Mutating an antibody Fv against a DUF3562 domain-containing protein

The surface covered by this antibody Fv is made of helices and an adjoining loop, where a hydrophobic patch lies among arginines and acidic side chains. It belongs to a DUF3562 domain-containing protein from Thermomonosporaceae. All structures and binding effects described here were computed, and none was measured.

Target sequence: MDTAAREKTAMNEVTARLMKAYGDTHGADEVAEAVSAIHHRFDGRPVRDFVPILVERDARRALSG

Starting Fv: VH: QLQLQESGPGLVKPSETLTLTCTVSGGSTELDFLVWVWIRQPPGKGLEWIGHISDDGEPNYNPSLKSRVTVSVDTSKNQFSLKLNSVAATDTALYYCARLFLLDDAAGMDIWGQGTLVTVSS VL: QSALTQPASVSGSPGQSITISCTGTSSNVGLSDLVSWYQQHPGKAPELMIYKVSTRPSGVSDRFSGSKSGNTASLTISGLQAEDEADYYCSSITSSGVTVFGGGTKLTVL

Here is the predicted structure of the unmutated complex.
Amino acid sequence: MDTAAREKTAMNEVTARLMKAYGDTHGADEVAEAVSAIHHRFDGRPVRDFVPILVERDARRALSG
Amino acid sequence: QLQLQESGPGLVKPSETLTLTCTVSGGSTELDFLVWVWIRQPPGKGLEWIGHISDDGEPNYNPSLKSRVTVSVDTSKNQFSLKLNSVAATDTALYYCARLFLLDDAAGMDIWGQGTLVTVSS
Amino acid sequence: QSALTQPASVSGSPGQSITISCTGTSSNVGLSDLVSWYQQHPGKAPELMIYKVSTRPSGVSDRFSGSKSGNTASLTISGLQAEDEADYYCSSITSSGVTVFGGGTKLTVL
């Protein structure tokens, strides 16, 4: 129930889903770099529980283009 | 014109499990990402958040209920569900499903179902 | 019992302005701008009136306004009308994504 542990677990799952969806078209390094860059946009947000959801949405949009 | 409709039993016996389903129909092209919410309101009382789940299946729950509650989503049926175990008279309430829109810096429950009354009684 | 404290009731006459307070803590109302207000008429589902402290969704009258100072959010209704008679709930979200509601305020228009 630790917020940081929940976010880390959720972000690992986001990365895994995006690797499965886009890893063939973009390469694993590109997917990982996109997720990391987008995740860092939220570093200052005080409400953390929605961060993985928002990162996944934004990463899917970036990797679909 | 997204619409939500609760369904399930109106009467549940004490100690049994309450299961409710919210059917999602229509669509909004403005939001690509949505969070699905369960709220309840005992007769004559205020609103109580039960929990929510995102489309990717990550739930979060009211700490006071989390030992008894499960929220799930079935995207193939455009449905999400509430399961509340071991019900008692204090679980008698009007149960709502709702949509939480979520933006980078904003959130709100902008679409609600009509609510369904669940009575826990022998 | 409610995580956010609201007055149990407020009243006003047609044409007046009223303000409903919602006091939380630095862990919810004071934490972020994820603060919203809901109007509920008898027998009806709640309706979103304000989100992000002060933003009105489309279709909500500009007689409704919101603000926040510290751990207290406020809903102000100007030009009070009979149809404004309802229950009003504030809501906030904690850092862990837990949604909390106020206990509700019954607005009576005299």

Binder residues carry H: for the heavy chain or L: for the light chain, target residues have no prefix, and numbering is sequential along each chain. At the start, H:H52, H:L100, H:L102 and L:I93 surrounded F50, while L:L31 and L:L34 rested on the target loop at P46 and V47. Each candidate was made from the template, meaning the best design so far.

The first candidate carried H:D56→E and L:T94→D, which were predicted to render the binder more potent. In CDR-H2, the aspartate had formed a salt bridge with R17 but sat near the like charge of target E56. The longer glutamate kept the bridge, packed against R17 and plausibly eased that repulsion. The CDR-L3 position only grazed V47 with either side chain. Both mutations entered the template.

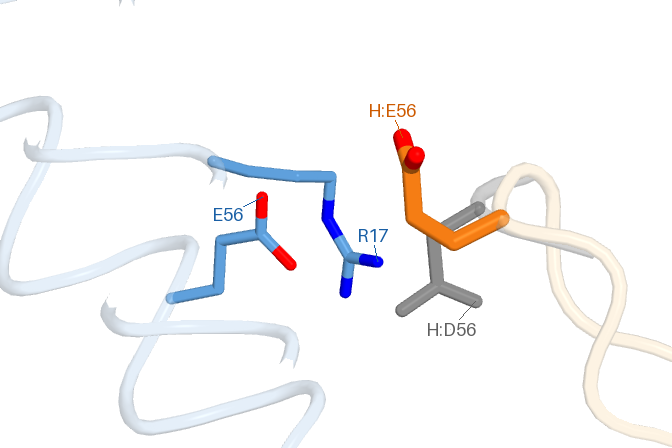
H:D56→E beside target R17 and E56, with the old side chain in gray, the new one in orange and target residues in blue. The close-ups each come from a single predicted structure, whose polar contacts are dashed; the text counts only contacts that most of the models share.

The candidate with H:V35→A and H:L103→T behaved in the model as a severely compromised binder. In CDR-H1, valine had brushed F50 and I53, whereas alanine made no lasting contact. In CDR-H3, light contacts with L54 and R57 became light contacts with R45 and L54. Such small differences did not explain so large a loss.

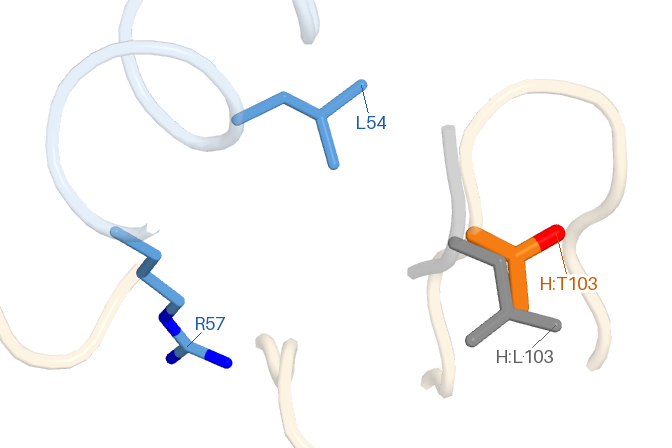
H:L103→T shown with target L54 and R57.

For H:E56→V with L:D94→T, the predicted binding verdict was favorable. Valine gave up the R17 salt bridge and settled against V14, P52 and I53. H:E58 and H:N60 gained contacts with R6, while L:L31 lost one with V47. Because the light chain had regained its starting sequence, this new template differed from the start only by H:D56→V. That comparison suggested that a compact nonpolar side chain suited the site better than an acid.

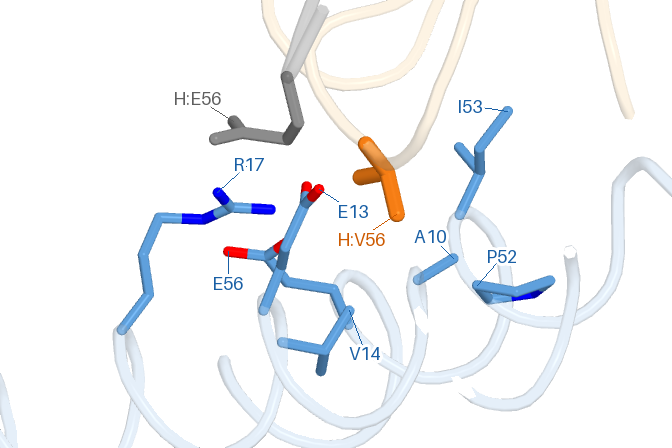
H:E56→V among target V14, R17, P52 and I53, with the old binder laid onto the new pose.

Modeled next were H:L100→W and L:L31→I, which appeared to leave binding about the same. Tryptophan still lay against F50, and isoleucine in CDR-L1 against P46. Elsewhere, H:D105 gained a salt bridge to R45 and H:A106 reached F50, but H:D104 lost its F42 packing and R57 bridge, and H:S54 left I53. These changes may have cancelled out, and the template was kept.

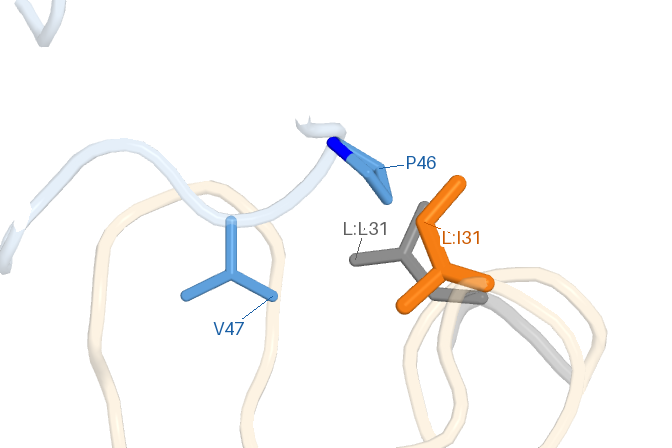
L:L31→I shown with target P46 and V47.

The computed binding call for H:V56→D with H:N60→K was a loss. Aspartate surrendered the valine's hydrophobic packing and only skimmed R17 and I53. Further along CDR-H2, asparagine had packed on R6 and hydrogen-bonded to D49. Lysine formed a salt bridge with D49 but brought positive charge near R6, and the backbone hydrogen bonds from H:E58 and H:P59 to R6 disappeared. Either mutation could have been responsible, and neither was retained.

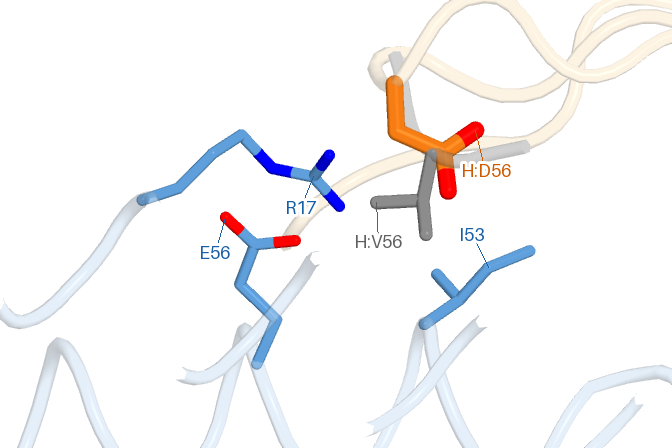
H:V56→D near target R17, I53 and E56, with the old binder laid onto the new pose.

Together, H:D55→Q and H:N60→W were predicted to render the binder far less potent. Glutamine lost the backbone hydrogen bond that H:D55 had made to R17. Tryptophan still leaned on R6 but made no hydrogen bond to D49. CDR-H2 thus lost polar anchors on both residues, a likely reason for the decline.

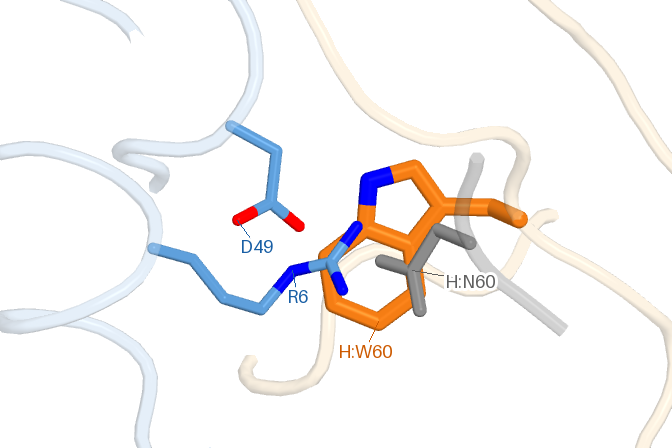
H:N60→W shown with target R6 and D49.

The candidate carrying L:T94→I and L:S96→I behaved as a much weaker binder in the prediction. Both CDR-L3 sites were peripheral: the first grazed V47 before and after, and the second lost faint contacts with T3 and D49. The larger changes lay in the heavy chain, where H:N60 let go of R6 and D49 and H:D104 left F42. The isoleucines may have acted indirectly, by altering how the Fv sat on the target.

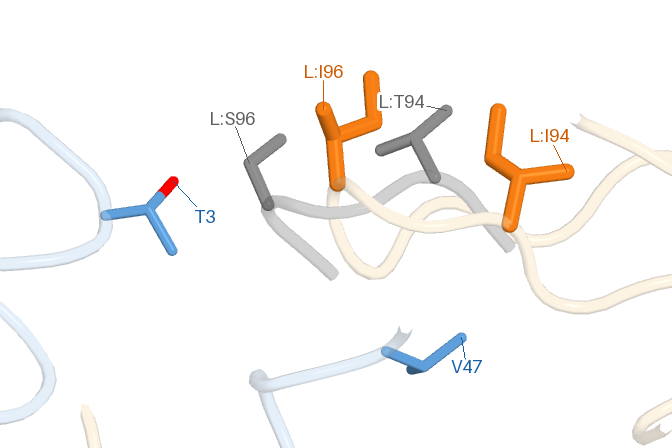
L:S96→I and L:T94→I shown with target T3 and V47.

For H:N60→Y with H:D105→Q, the modeled verdict was strongly unfavorable. The template's asparagine had engaged R6 and D49, while its CDR-H3 aspartate had only brushed R45. This candidate could not be placed reliably on the target, so its contacts could not be interpreted. An aromatic ring may have fitted poorly in the asparagine's place, as the tryptophan candidate also suggested.

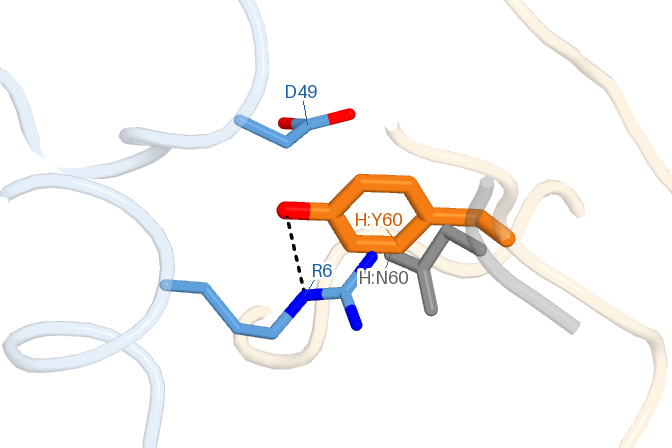
H:N60→Y shown with target R6 and D49.

Another candidate combined H:N60→D and H:L103→M, which appeared to impair modeled binding greatly. Methionine touched L54 and R57 as lightly as leucine had. Aspartate made a salt bridge with R6 but faced the like charge of D49, mirroring the lysine's problem. Between opposite target charges, a neutral amide can hydrogen-bond without repelling either, which probably favored asparagine. The template stayed unchanged.

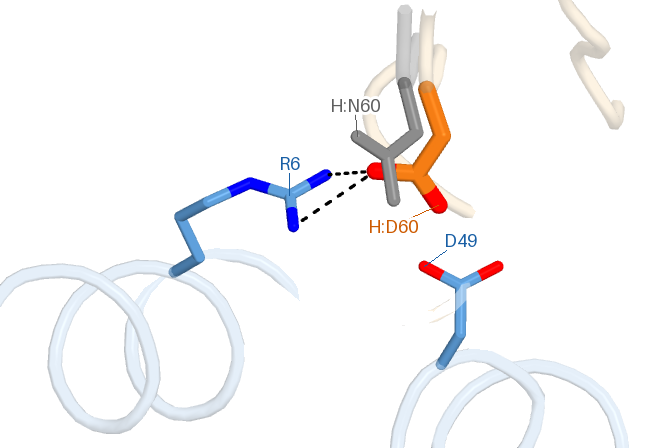
H:N60→D shown with target R6 and D49.

The predicted binding call for H:T29→N with H:E58→Y was a gain. The CDR-H1 site made no steady contact in either form. In CDR-H2, glutamate had offered a backbone hydrogen bond to R6 while sitting near the acidic E13. Tyrosine removed that charge, hydrogen-bonded to R6 and D49, and packed against both as well as A10, P52 and I53. H:V56 shifted from P52 and I53 to R17, and H:H52 lost its hydrogen bond to D49. The contacts pointed to the tyrosine, although it was not tested alone. Both mutations joined the template.

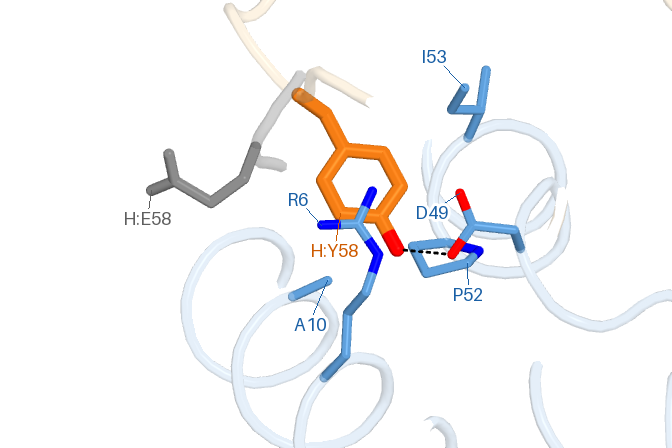
H:E58→Y among target R6, A10, D49, P52 and I53, with the old binder laid onto the new pose.

In CDR-H3, H:L100→T and H:L102→I rendered the binder less potent in the model. Isoleucine preserved the packing on F50, I53 and L54, but the shorter, more polar threonine no longer reached F50. H:V35 and H:A107 gained contact with that ring as H:H52 lost it, and H:Y58 lost its hydrogen bond to R6. The rearranged pocket apparently held F50 less well, and the leucines stayed.

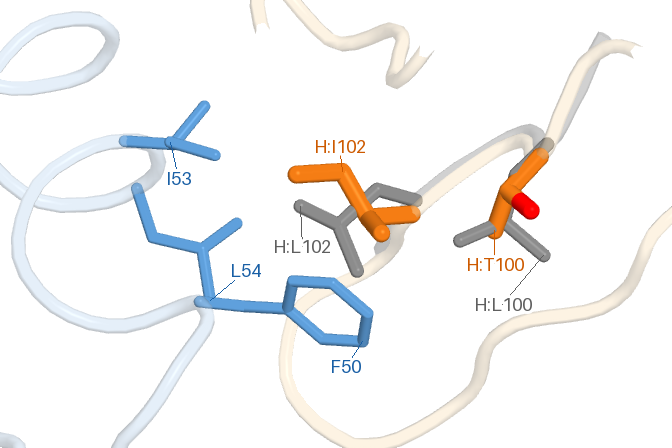
H:L102→I and H:L100→T shown with target F50, I53 and L54.

The candidate with H:Y58→R and H:P59→T was computed to be a compromised binder. Threonine kept the proline's backbone hydrogen bond to R6. Arginine bonded to both the side chain and backbone of D49 and still touched A10, but it lost P52 and I53 and put positive charge beside R6. The new salt bridge seemed not to compensate for the ring's broad packing.

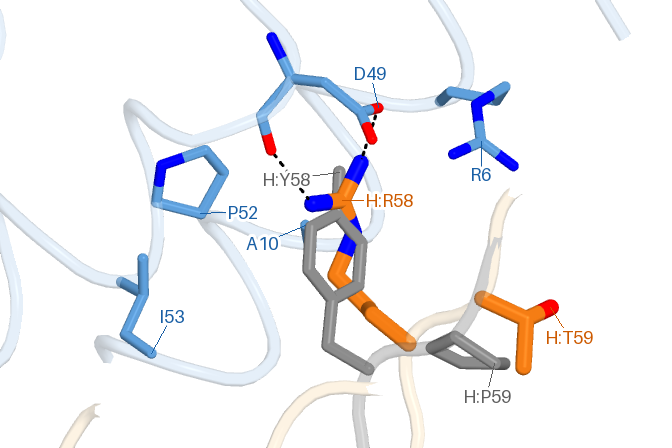
H:Y58→R and H:P59→T shown with target R6, A10, D49, P52 and I53.

For H:S54→Y with H:V56→T, the predicted verdict was unfavorable. Each new CDR-H2 side chain kept its predecessor's partner, I53 and R17 respectively. H:Y58 lost its packing on I53, however, while the light chain gained contacts with P46. The added ring may have crowded H:Y58, or the threonine's hydroxyl may have been a poor substitute for a methyl group.

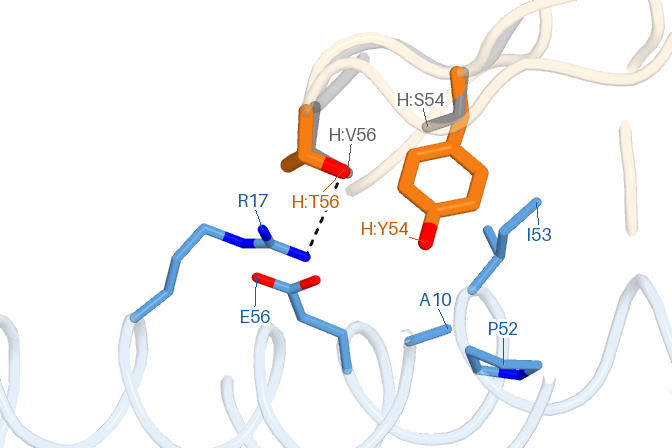
H:S54→Y and H:V56→T shown with target residues including R17 and I53.

When H:P59→A and L:L31→A were modeled, they appeared to impair binding. The heavy-chain alanine retained the backbone hydrogen bond to R6, but neighboring H:Y58 lost its own bond to that arginine. The light-chain alanine scarcely reached P46, which leucine had covered. A looser CDR-H2 without proline and thinner packing on the target loop were both plausible causes.

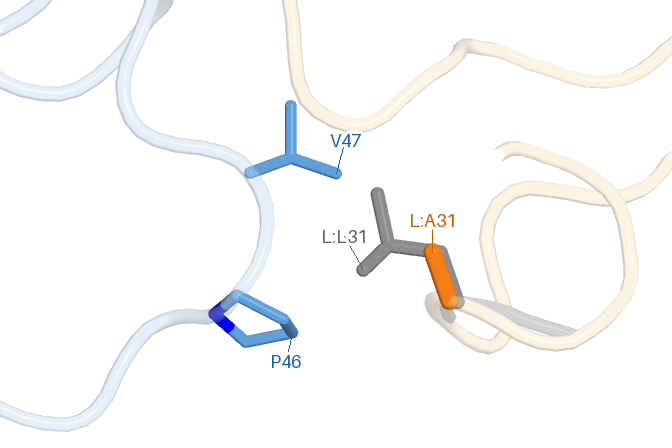
L:L31→A shown with target P46 and V47.

The computed call for H:Y58→R with L:I93→T was a loss in binding. Arginine again paired with D49, sat near the like charge of R6 and gave up P52 and I53. Threonine in CDR-L3 kept contact with F50 and added V47, though with a more polar side chain. The recurring pattern cast suspicion on the arginine without isolating its effect.

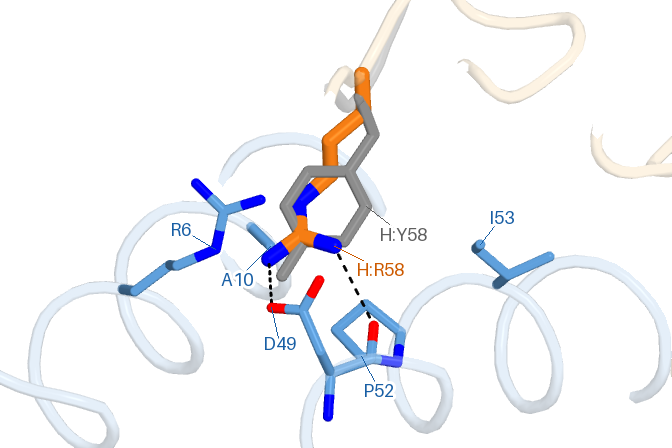
H:Y58→R shown with target R6, A10, D49, P52 and I53.

The mutations L:T94→Y and L:S96→Y were predicted to render the binder far less potent. The small original side chains had lightly touched V47, T3 and D49. No trustworthy binding arrangement emerged for the tyrosines, so contacts could not explain the result. Together with the isoleucine candidate, it suggested that this part of CDR-L3 tolerated added bulk poorly.

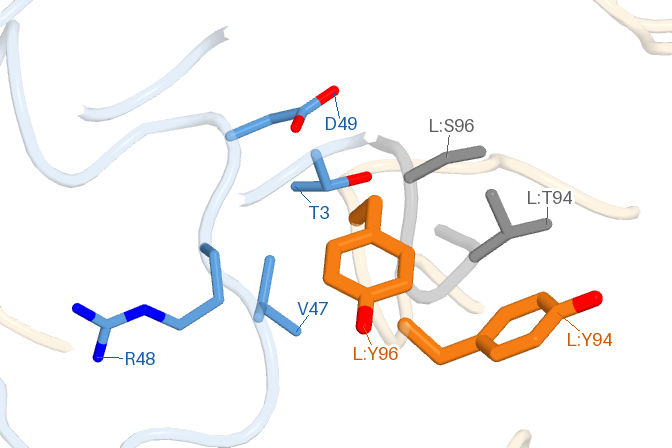
L:S96→Y and L:T94→Y shown with target T3, V47, R48 and D49.

The best design overall was the template carrying H:T29→N, H:D56→V and H:E58→Y, which was predicted to bind far better than the start and had a confidently modeled interface.

Final Fv: VH: QLQLQESGPGLVKPSETLTLTCTVSGGSNELDFLVWVWIRQPPGKGLEWIGHISDVGYPNYNPSLKSRVTVSVDTSKNQFSLKLNSVAATDTALYYCARLFLLDDAAGMDIWGQGTLVTVSS VL: QSALTQPASVSGSPGQSITISCTGTSSNVGLSDLVSWYQQHPGKAPELMIYKVSTRPSGVSDRFSGSKSGNTASLTISGLQAEDEADYYCSSITSSGVTVFGGGTKLTVL

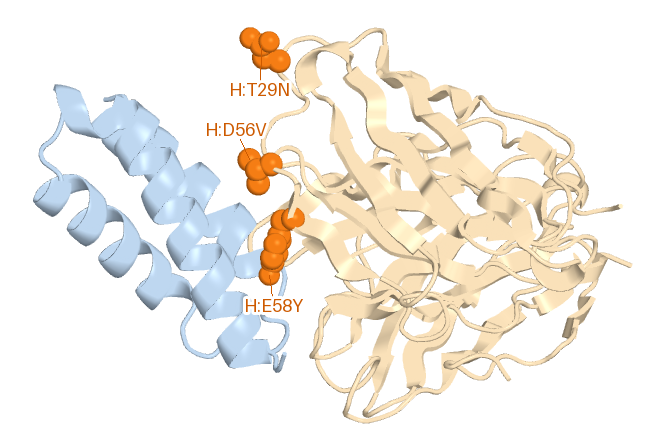
The final complex, with the target in pale blue, the binder in pale orange and side chains that differ from the start as orange spheres.

The predictions favored a binder that enclosed F50 with H:H52, H:L100, H:L102, L:L34 and L:I93, a largely hydrophobic set in which H:L102 also covered I53 and L54. Around that core, L:L31 lay on P46, H:F33 packed along the helix from I53 to R60, and the acidic H:D104 paired with R57. In CDR-H2, the preferred side chains were a compact nonpolar H:V56, an aromatic H:Y58 able both to pack and to hydrogen-bond, and a small neutral H:N60 beside D49.

Because mutations came in pairs, the cautions remained inferences. The predictions disfavored placing a charge between R6 and D49, even when it made a salt bridge. They also went against large rings in place of H:S54 or H:N60, shorter side chains in place of H:L100 or L:L31, and added bulk at L:T94 and L:S96 together.